Editing an antibody Fv against a ribonuclease P protein

The target was the ribonuclease P protein component from Candidatus Amesbacteria.

Target sequence: MLPRPRRLSRKDFLAAKSHGKSTRTPHFSLLTCSNNLSFSRFSIITSTKLHKSAVVRNRLRRQIYDQLSTISHQPSADIIIIPHHSMLNLPRAEIGPLLNQALSKITPGIS

Starting antibody Fv: VH: QVQLQQSGDDLVKPGASVKLSCKASGYTFTSYLMDWIKQRPGQGLEWIGRIYPKTGSAYYNEIFKGKATLTVDISSSTAYIQLSSLSSEDSAVYFCARDFPGLSGLDYWGQGTSVTVSS VL: DIQMTQSPASLSASVGETVTITCRTSGDLVLEAAWYQQKQGKSPQLLVYNTKNLADGVPSRFSGSGSVTQYTLKISSLQPEDFGNYYCQHVYYEDLTFGGGTKVEIK

Backbone model:
């Protein structure tokens, strides 16, 4: 489970939501903003558009946070993860590698 | 070299179903998503949905749920859209378009298939 | 629901003029935009992706810009082949949404 200091505050979430650069993958999108930290902070947007059951949405959020806690190389960025519908059906073993692949492509302070 | 070749135009009766095809060539079919777009005569573009050929997973614009069904045949590199319970509102040109996940846009489009629902 | 307004709906301009087409959204999410040109009876053709990147073969007189809720396509020094319809498109969550279109007439 990703520890709370590695999660976005409401202020930083609103900034990343409004001004982040978006990147799409088949199973999720990322919004990224550079930060002045030596590590990444994360948040996850889910809504009834993804799934009407809050239990289902919260299970996915926990799975994503668990996988993020195991990824050793992370960019210095504030990152919002927006799961796509297809992510609900992914095996847990595929979530981590897909997140790691997407995160490795983020270079926020390097053009 | 990337080419999306769509099936020929159709004239169909109200209440019937039609299945349109989009054959892809010049790229690895399972490496990209395929989107479908509707354009009524003299009107703008409406996104219907997309399918990921690698998994067969489709995702729809809410207004097309129950109207459109997206499928693929990987062995022939062909995507399909089936339109059900046809009415005059379904008379349109239907495009397939290639969707690369790293881009915000659809980089290659088929020529379109015109569906006409007869009165 | 996300609302998306493309303006103007139509415009007329002379060859050599610069025109601007704008796409506004009601969403508070930062969305990458794409722009398309469609000639009568033809398929749309991608002009700009990821808000500002020109697709292959697109002349440098086209440029895209914007962020947050407003995105812009600029056509500098209009040429006769630039007349046609233009559409913006953005991504909201995983949905694609097209603008209503802009008809550009030369003369």
């Amino acid at each position: 489970m990703l520890p709370r200091p590695r999660r976005l505050s409401r202020k930083d979430f609103l900034a990343a939501k409004s001004h982040g650069k978006s990147t799409r993958t088949p199973h999720f999108s990322l919004l990224t903003c550079s930060n002045n930290l030596s590590f990444s902070r994360f948040s996850i947007i889910t809504s009834t558009k993804l799934h009407k059951s809050a239990v289902v949405r919260n299970r996915l959020r926990r799975q994503i946070y668990d996988q993020l806690s195991t990824i050793s190389h992370q960019p210095s960025a504030d990152i919002i993860i927006i799961p796509h519908h297809s992510m609900l059906n992914l095996p847990r073993a595929e979530i981590g590698p897909l997140l790691n692949q997407a995160l490795s492509k983020i270079t926020p302070g390097i053009s | 070299q990337v080419q999306l070749q769509q099936s020929g135009d159709d004239l169909v009766k109200p209440g019937a179903s039609v299945k349109l095809s989009c054959k892809a060539s010049g790229y690895t079919f399972t490496s990209y998503l395929m989107d479908w777009i509707k354009q009524r005569p003299g009107q703008g573009l409406e996104w219907i949905g997309r399918i990921y050929p690698k998994t067969g997973s489709a995702y729809y614009n809410e207004i097309f749920k129950g109207k459109a069904t997206l499928t693929v045949d990987i062995s022939s590199s062909t995507a399909y859209i089936q339109l059900s319970s046809l009415s005059s509102e379904d008379s349109a040109v239907y495009f397939c378009a290639r969707d690369f996940p790293g881009l915000s846009g659809l980089d290659y489009w088929g020529q379109g298939t015109s569906v006409t629902v007869s009165s | 629901d996300i609302q998306m307004t493309q303006s103007p709906a139509s415009l007329s301009a002379s060859v050599g003029e610069t025109v601007t087409i704008t796409c506004r959204t009601s969403g508070d999410l930062v969305l990458e935009a794409a722009w398309y040109q469609q000639k009568q009876g033809k398929s749309p053709q991608l002009l700009v992706y990821n808000t500002k990147n020109l697709a292959d073969g697109v002349p440098s007189r086209f440029s895209g810009s914007g962020s947050v809720t407003q995105y812009t396509l600029k056509i500098s020094s209009l040429q006769p082949e630039d007349f046609g319809n233009y559409y913006c498109q953005h991504v909201y969550y995983e949905d694609l949404t097209f603008g209503g279109g802009t008809k550009v007439e030369i003369k």

All structures and outcomes described here were computed, and none was measured in an experiment.

The first candidate carried lysine in place of L:Glu32, in CDR-L1 (H: and L: mark the antibody's heavy and light chains, each numbered sequentially). It was predicted to bind far worse than the starting design, which remained the template, the design on which edits were made. The glutamate had rested against the target's Ser22 and formed a hydrogen bond with it involving the backbone. With lysine, the complex could not be modelled reliably. The target is rich in lysine and arginine, so turning a negative charge positive may have introduced repulsion.

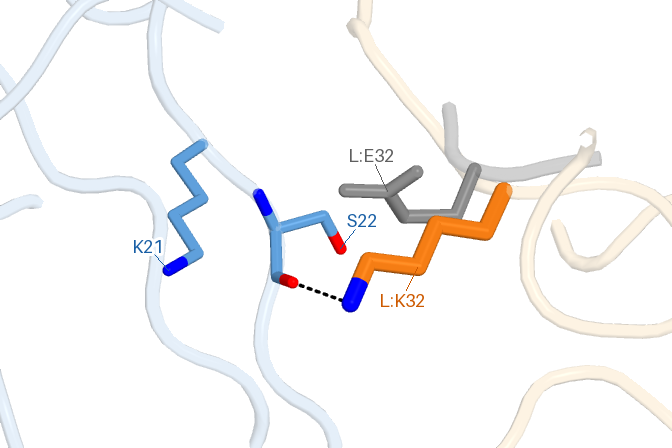
Lysine in place of L:Glu32 near the target's Lys21 and Ser22, with the old side chain gray, the new one orange and target residues blue. Dashes in these pictures mark polar contacts in a single prediction; only those that persist from model to model count as bonds in the text.

Threonine in place of L:Glu94, in CDR-L3, underperformed the template in silico by a wide margin and was dropped. The glutamate had lain against the target's His84 and hydrogen-bonded to the backbone of His85. Threonine can also form hydrogen bonds, but it is shorter and uncharged, and may have been unable to reach that backbone. No dependable pose emerged to check this against.

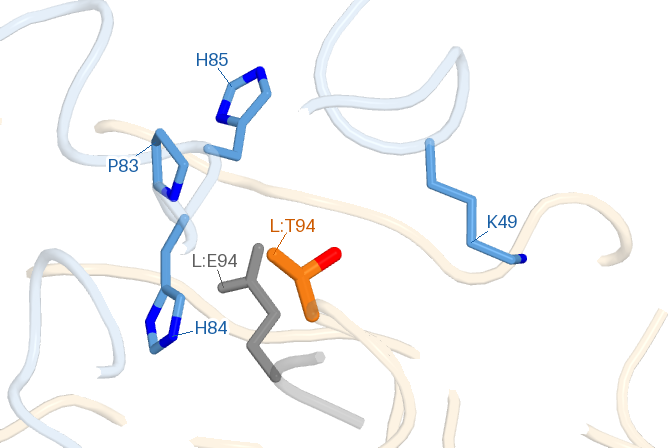
Threonine in place of L:Glu94, with the target's Lys49, Pro83, His84 and His85.

The next candidate put tyrosine in place of the same L:Glu94. It too was predicted to bind far worse and was set aside, its position on the target uncertain. Tyrosine has ample reach, so length alone seemed insufficient. The two substitutions together suggested that the site beside the target's His84 and His85 suited a flexible side chain ending in a negatively charged hydrogen-bond acceptor.

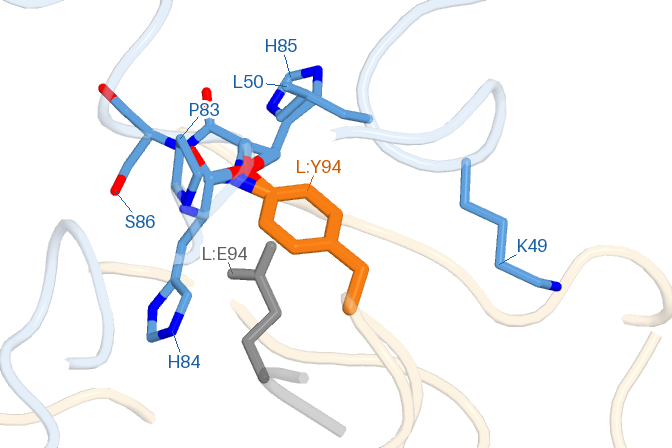
Tyrosine in place of L:Glu94, with target residues including Lys49, His84, His85 and Ser86.

With tryptophan in place of H:Leu33, in CDR-H1, the candidate fell far below the template in silico. Leucine had made a nonpolar contact with Pro26 in a target loop. Aromatic rings often sit well against proline, but H:Tyr52 and H:Pro101 already touched this one, and there may have been no room for an indole. The variant found no convincing placement, and leucine stayed.

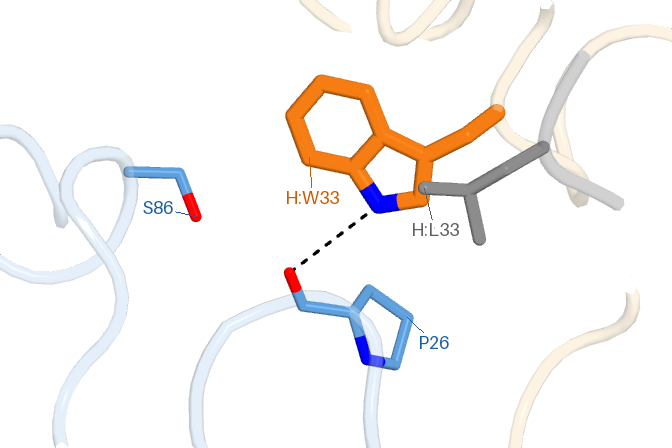
Tryptophan in place of H:Leu33, with the target's Pro26 and Ser86.

Tryptophan in place of L:Asp95, in CDR-L3, led to much worse predicted binding and was not kept. Aspartate had formed a salt bridge with the target's Lys49, which a neutral ring cannot reproduce. The model could not settle on a binding arrangement, and either the lost charge or the added bulk could have been responsible.

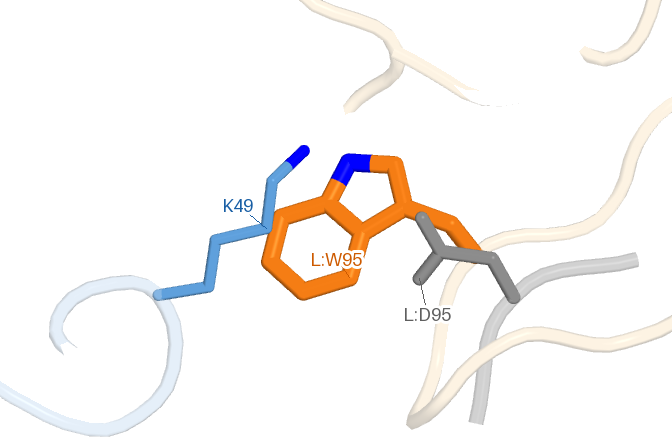
Tryptophan in place of L:Asp95, beside the target's Lys49.

Alanine in place of H:Ser57, in CDR-H2, performed about the same as the template in silico. Serine had only grazed the target's Ser86, and alanine made no lasting contact with the target. Elsewhere, L:Asp28 gained a backbone hydrogen bond with the target's Lys17. The serine hydroxyl appeared to contribute little in this template, and with no advantage to the edit, serine was retained.

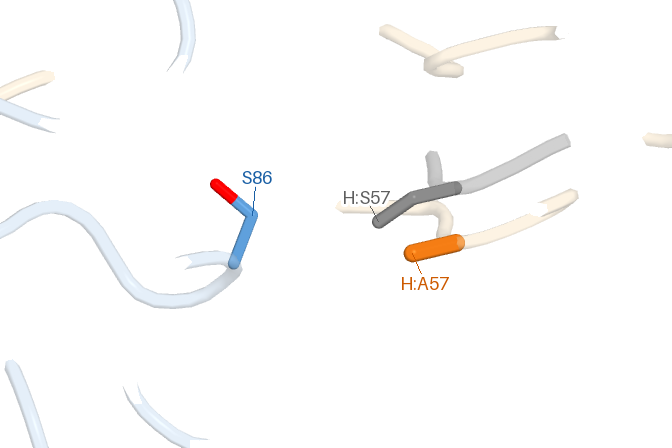
Alanine in place of H:Ser57, near the target's Ser86.

A candidate with glutamate in place of L:Leu29, in CDR-L1, was predicted to bind far worse and was discarded. Leucine had nestled against the target's Lys17 and Leu31, whereas the variant could not be placed with any certainty. A nearby lysine might seem to invite an acid, but the leucine also covered nonpolar surface. Glutamate probably replaced that cover poorly, since shielding a charge from water is costly.

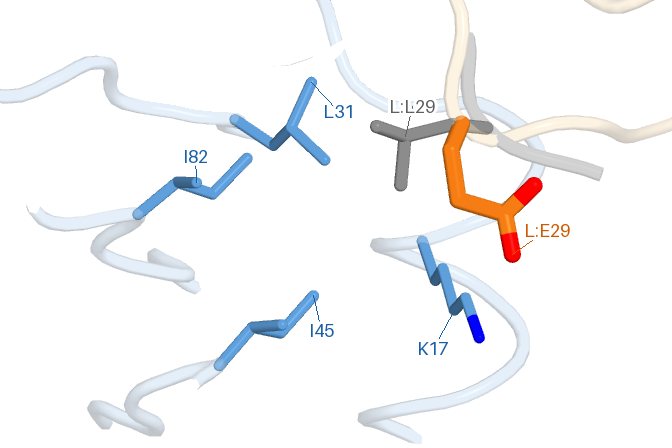
Glutamate in place of L:Leu29, laid onto the earlier design's pose, with the target's Lys17, Leu31, Ile45 and Ile82.

Glutamine in place of L:Leu96, in CDR-L3, greatly underperformed in silico, leaving the template unchanged. The leucine had made no persistent target contact, yet the variant lacked a trustworthy pose. Direct contacts therefore did not explain the result. This part of CDR-L3 commonly lies where the two antibody domains meet, so a polar residue may have disturbed the support beneath the binding loops.

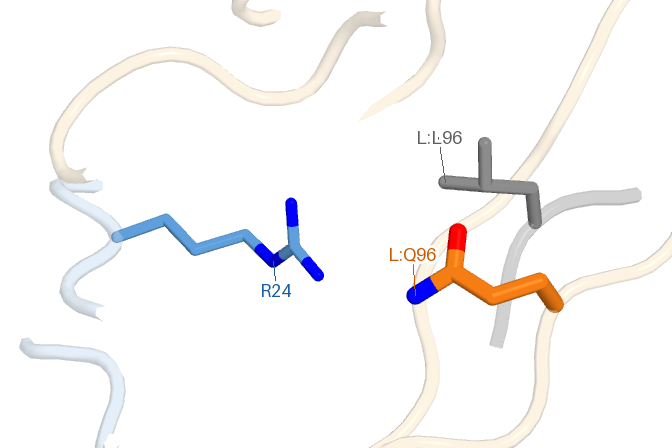
Glutamine in place of L:Leu96, with the target's Arg24.

Phenylalanine in place of H:Leu103, in CDR-H3, left predicted binding essentially level and was not adopted. Both residues hydrogen-bonded to the target's Arg24 through their backbone, an interaction that needs no particular side chain, which probably explained the tolerance. L:Leu29 also picked up a contact with the target's Ile45, without evident benefit.

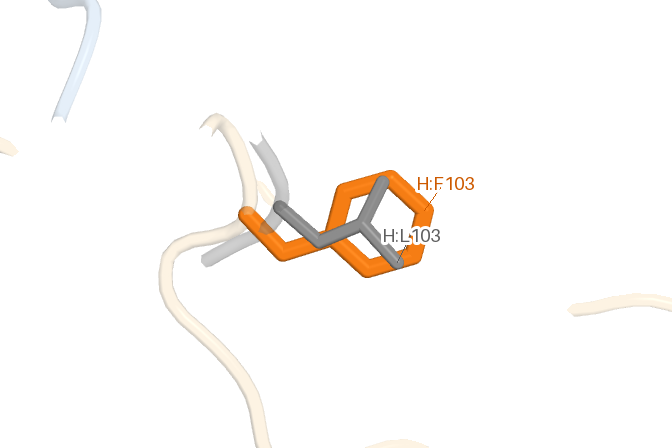
Phenylalanine in place of H:Leu103, with no target residue close enough to be drawn.

When glutamate was put in place of H:Tyr59, in CDR-H2, the candidate was predicted to bind far worse, so tyrosine stayed. Its ring had leaned on the target's His85, and without it the modelled complex was unreliable. The histidine may have needed a broad, flat partner, for which a negative charge was no substitute even on this basic target.

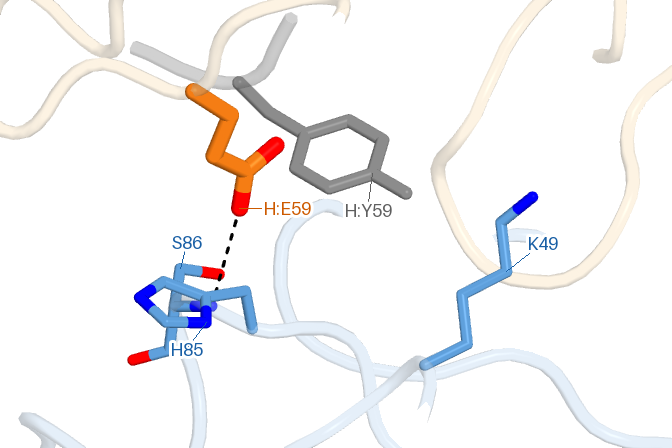
Glutamate in place of H:Tyr59, with the target's Lys49, His85 and Ser86.

Phenylalanine in place of L:Val91, in CDR-L3, outperformed the template in silico, and this candidate became the new template. Both side chains lay against Arg24, on a target strand, so the partner was unchanged. The difference plausibly lay in the quality of the contact: an aromatic face offers arginine more surface than valine does and can attract its positive charge through a cation–π interaction.

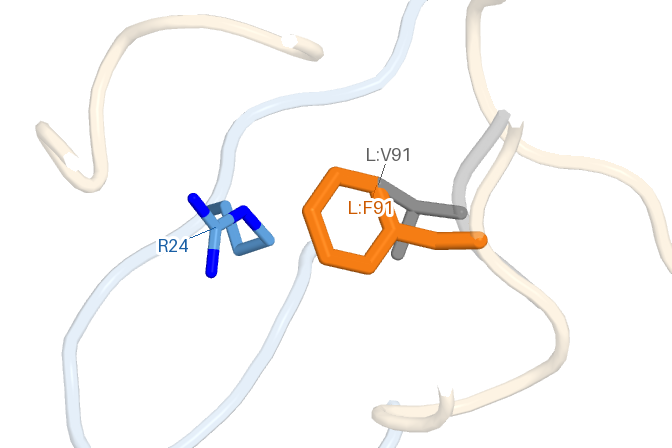
Phenylalanine in place of L:Val91, beside the target's Arg24.

On that template, asparagine in place of H:Phe100, in CDR-H3, was predicted to bind better and was carried forward. Phenylalanine had made a backbone hydrogen bond to the target's Arg24, which asparagine only brushed. The backbone hydrogen bond from H:Leu103 to Arg24 disappeared as well. These losses did not account for the improvement. A smaller, polar residue may have let the loop settle more comfortably, but that was conjecture.

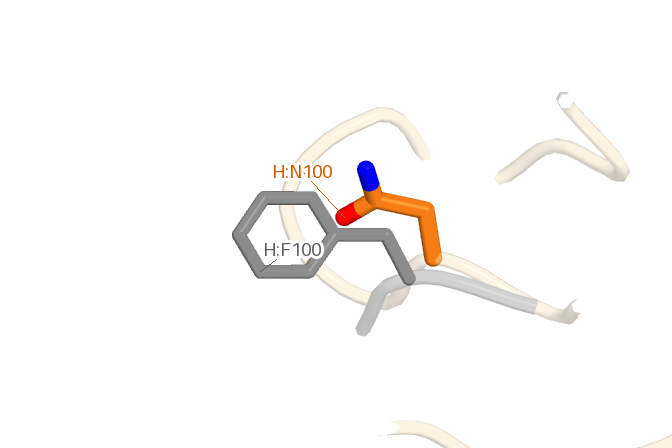
Asparagine in place of H:Phe100, with no target residue near enough to appear.

Histidine in place of L:Tyr93, in CDR-L3, underperformed the updated template in silico and was rejected. Tyrosine had spanned the target's Ile45, Lys49 and Ile82, while histidine kept only the contact with Ile82. The smaller, more polar ring apparently covered too little of the nonpolar patch formed by the isoleucines.

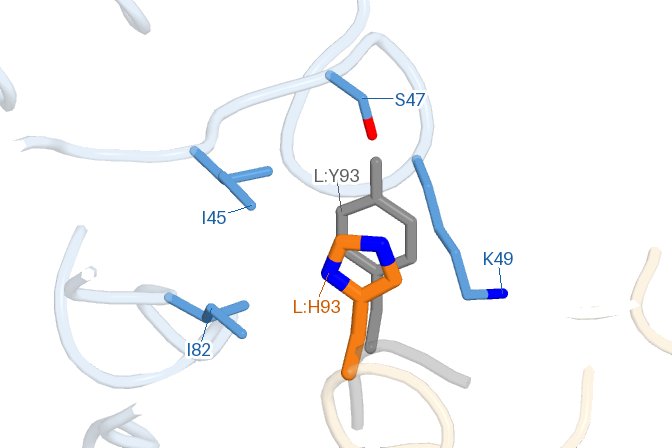
Histidine in place of L:Tyr93, with the target's Ile45, Ser47, Lys49 and Ile82.

Alanine in place of L:Val30, in CDR-L1, gave better predicted binding and joined the template. Valine had made no sustained contact with the target. Alanine sat against Ser18 in a target helix, and its backbone hydrogen-bonded to the backbone of Lys17. Removing the branched side chain probably let the two main chains approach each other. Other contacts shifted too: H:Ser57 gained a hydrogen bond to the target's His85, L:Leu29 lost touch with Ile82, and L:Tyr92 and L:Tyr93 lost touch with Lys49.

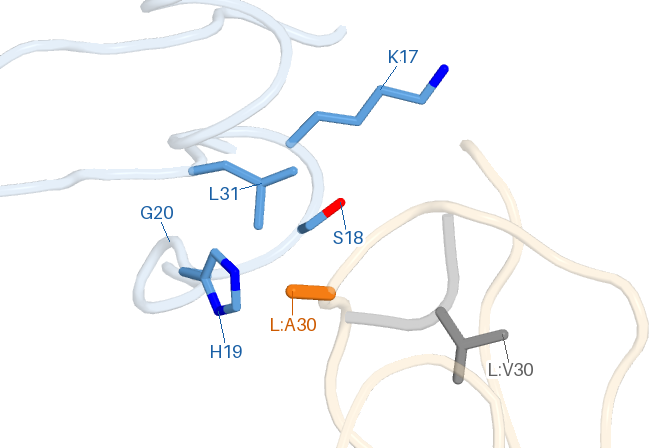
Alanine in place of L:Val30, with the old binder laid onto the new pose and target residues including Lys17, Ser18 and Leu31.

With alanine in place of H:Gly105, in CDR-H3, the candidate roughly matched the template in silico, and glycine was kept. Glycine had been in only marginal contact with the target's Arg24, and alanine had no stable target partner. The added methyl group seemed to be accommodated without finding anything useful to do.

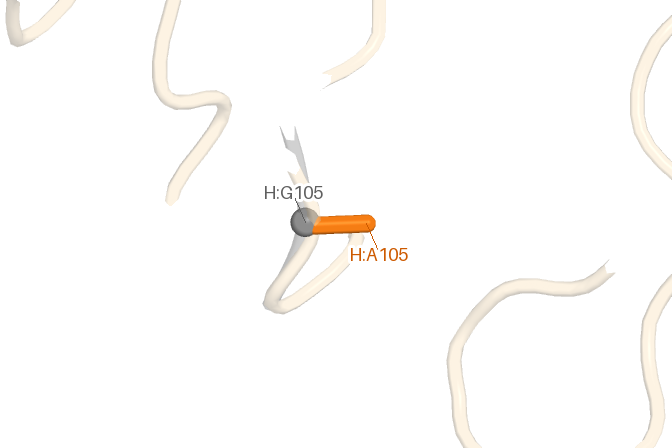
Alanine in place of H:Gly105, with no target residue within drawing range.

Alanine in place of L:Leu29 was predicted to bind worse than the template and was not retained. In this template, leucine reached the target's Lys17, Leu31 and Ile45, but alanine touched only Lys17. As with the earlier glutamate, the likely cost was the loss of hydrophobic cover. Trimming a side chain thus had opposite effects at neighbouring positions, presumably because L:Leu29 had been engaging the target and L:Val30 had not.

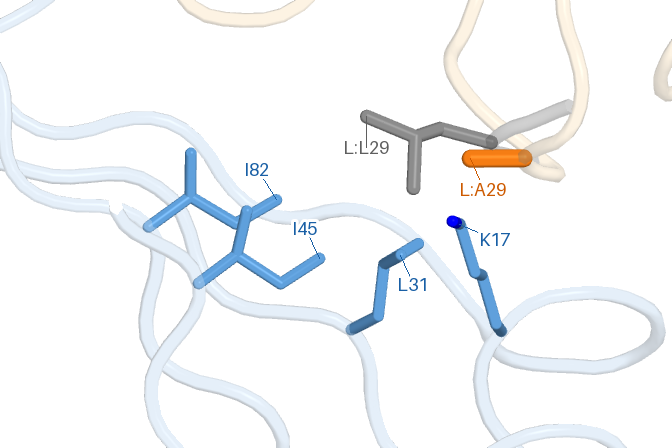
Alanine in place of L:Leu29, with the target's Lys17, Leu31, Ile45 and Ile82.

The best design overall combined phenylalanine in place of L:Val91, asparagine in place of H:Phe100 and alanine in place of L:Val30. It was predicted to bind far better than the starting design, and its interface was modelled with confidence.

Final antibody Fv: VH: QVQLQQSGDDLVKPGASVKLSCKASGYTFTSYLMDWIKQRPGQGLEWIGRIYPKTGSAYYNEIFKGKATLTVDISSSTAYIQLSSLSSEDSAVYFCARDNPGLSGLDYWGQGTSVTVSS VL: DIQMTQSPASLSASVGETVTITCRTSGDLALEAAWYQQKQGKSPQLLVYNTKNLADGVPSRFSGSGSVTQYTLKISSLQPEDFGNYYCQHFYYEDLTFGGGTKVEIK

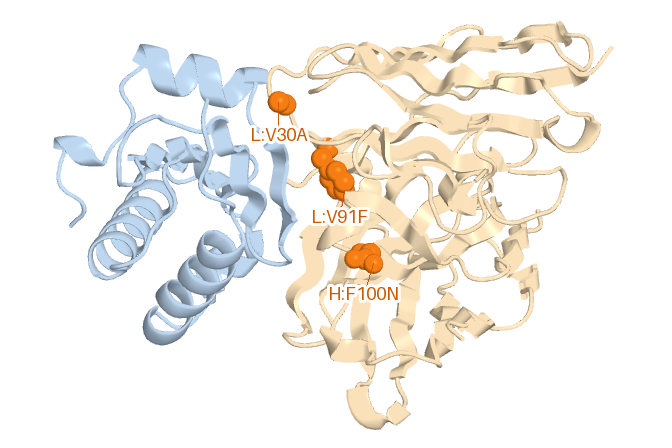
The whole final complex, with the target pale blue, the binder pale orange and the side chains that differ from the start as orange spheres.

Taken together, the predictions favored a binder that met this target's positive charges with acids and its nonpolar patches with well-fitted hydrophobic side chains. In the final model, L:Asp28, H:Asp99 and L:Asp95 formed salt bridges with the target's Lys17, Arg24 and Lys49, respectively, although only L:Asp95 was tested by an edit. Glutamate was preferred at L:32, beside the target's Ser22, and at L:94, where it reached the backbone of His85.

The target's patch of Leu31, Ile45 and Ile82 was best covered with leucine at L:29 and tyrosine at L:93. Aromatic rings were favored at L:91, against the target's Arg24, and at H:59, against His85, while Pro26 suited leucine at H:33. A small residue at L:30 appeared to allow backbone pairing with the target's Lys17, and asparagine was preferred at H:100 for reasons the contacts left open. The edits at H:57, H:103 and H:105 made little difference.

The predictions argued against reversing or removing the tested acidic charges, putting acids at L:29 or H:59, shrinking the side chains over the hydrophobic patch, placing tryptophan at H:33, and making L:96 polar, even though its leucine had no steady hold on the target.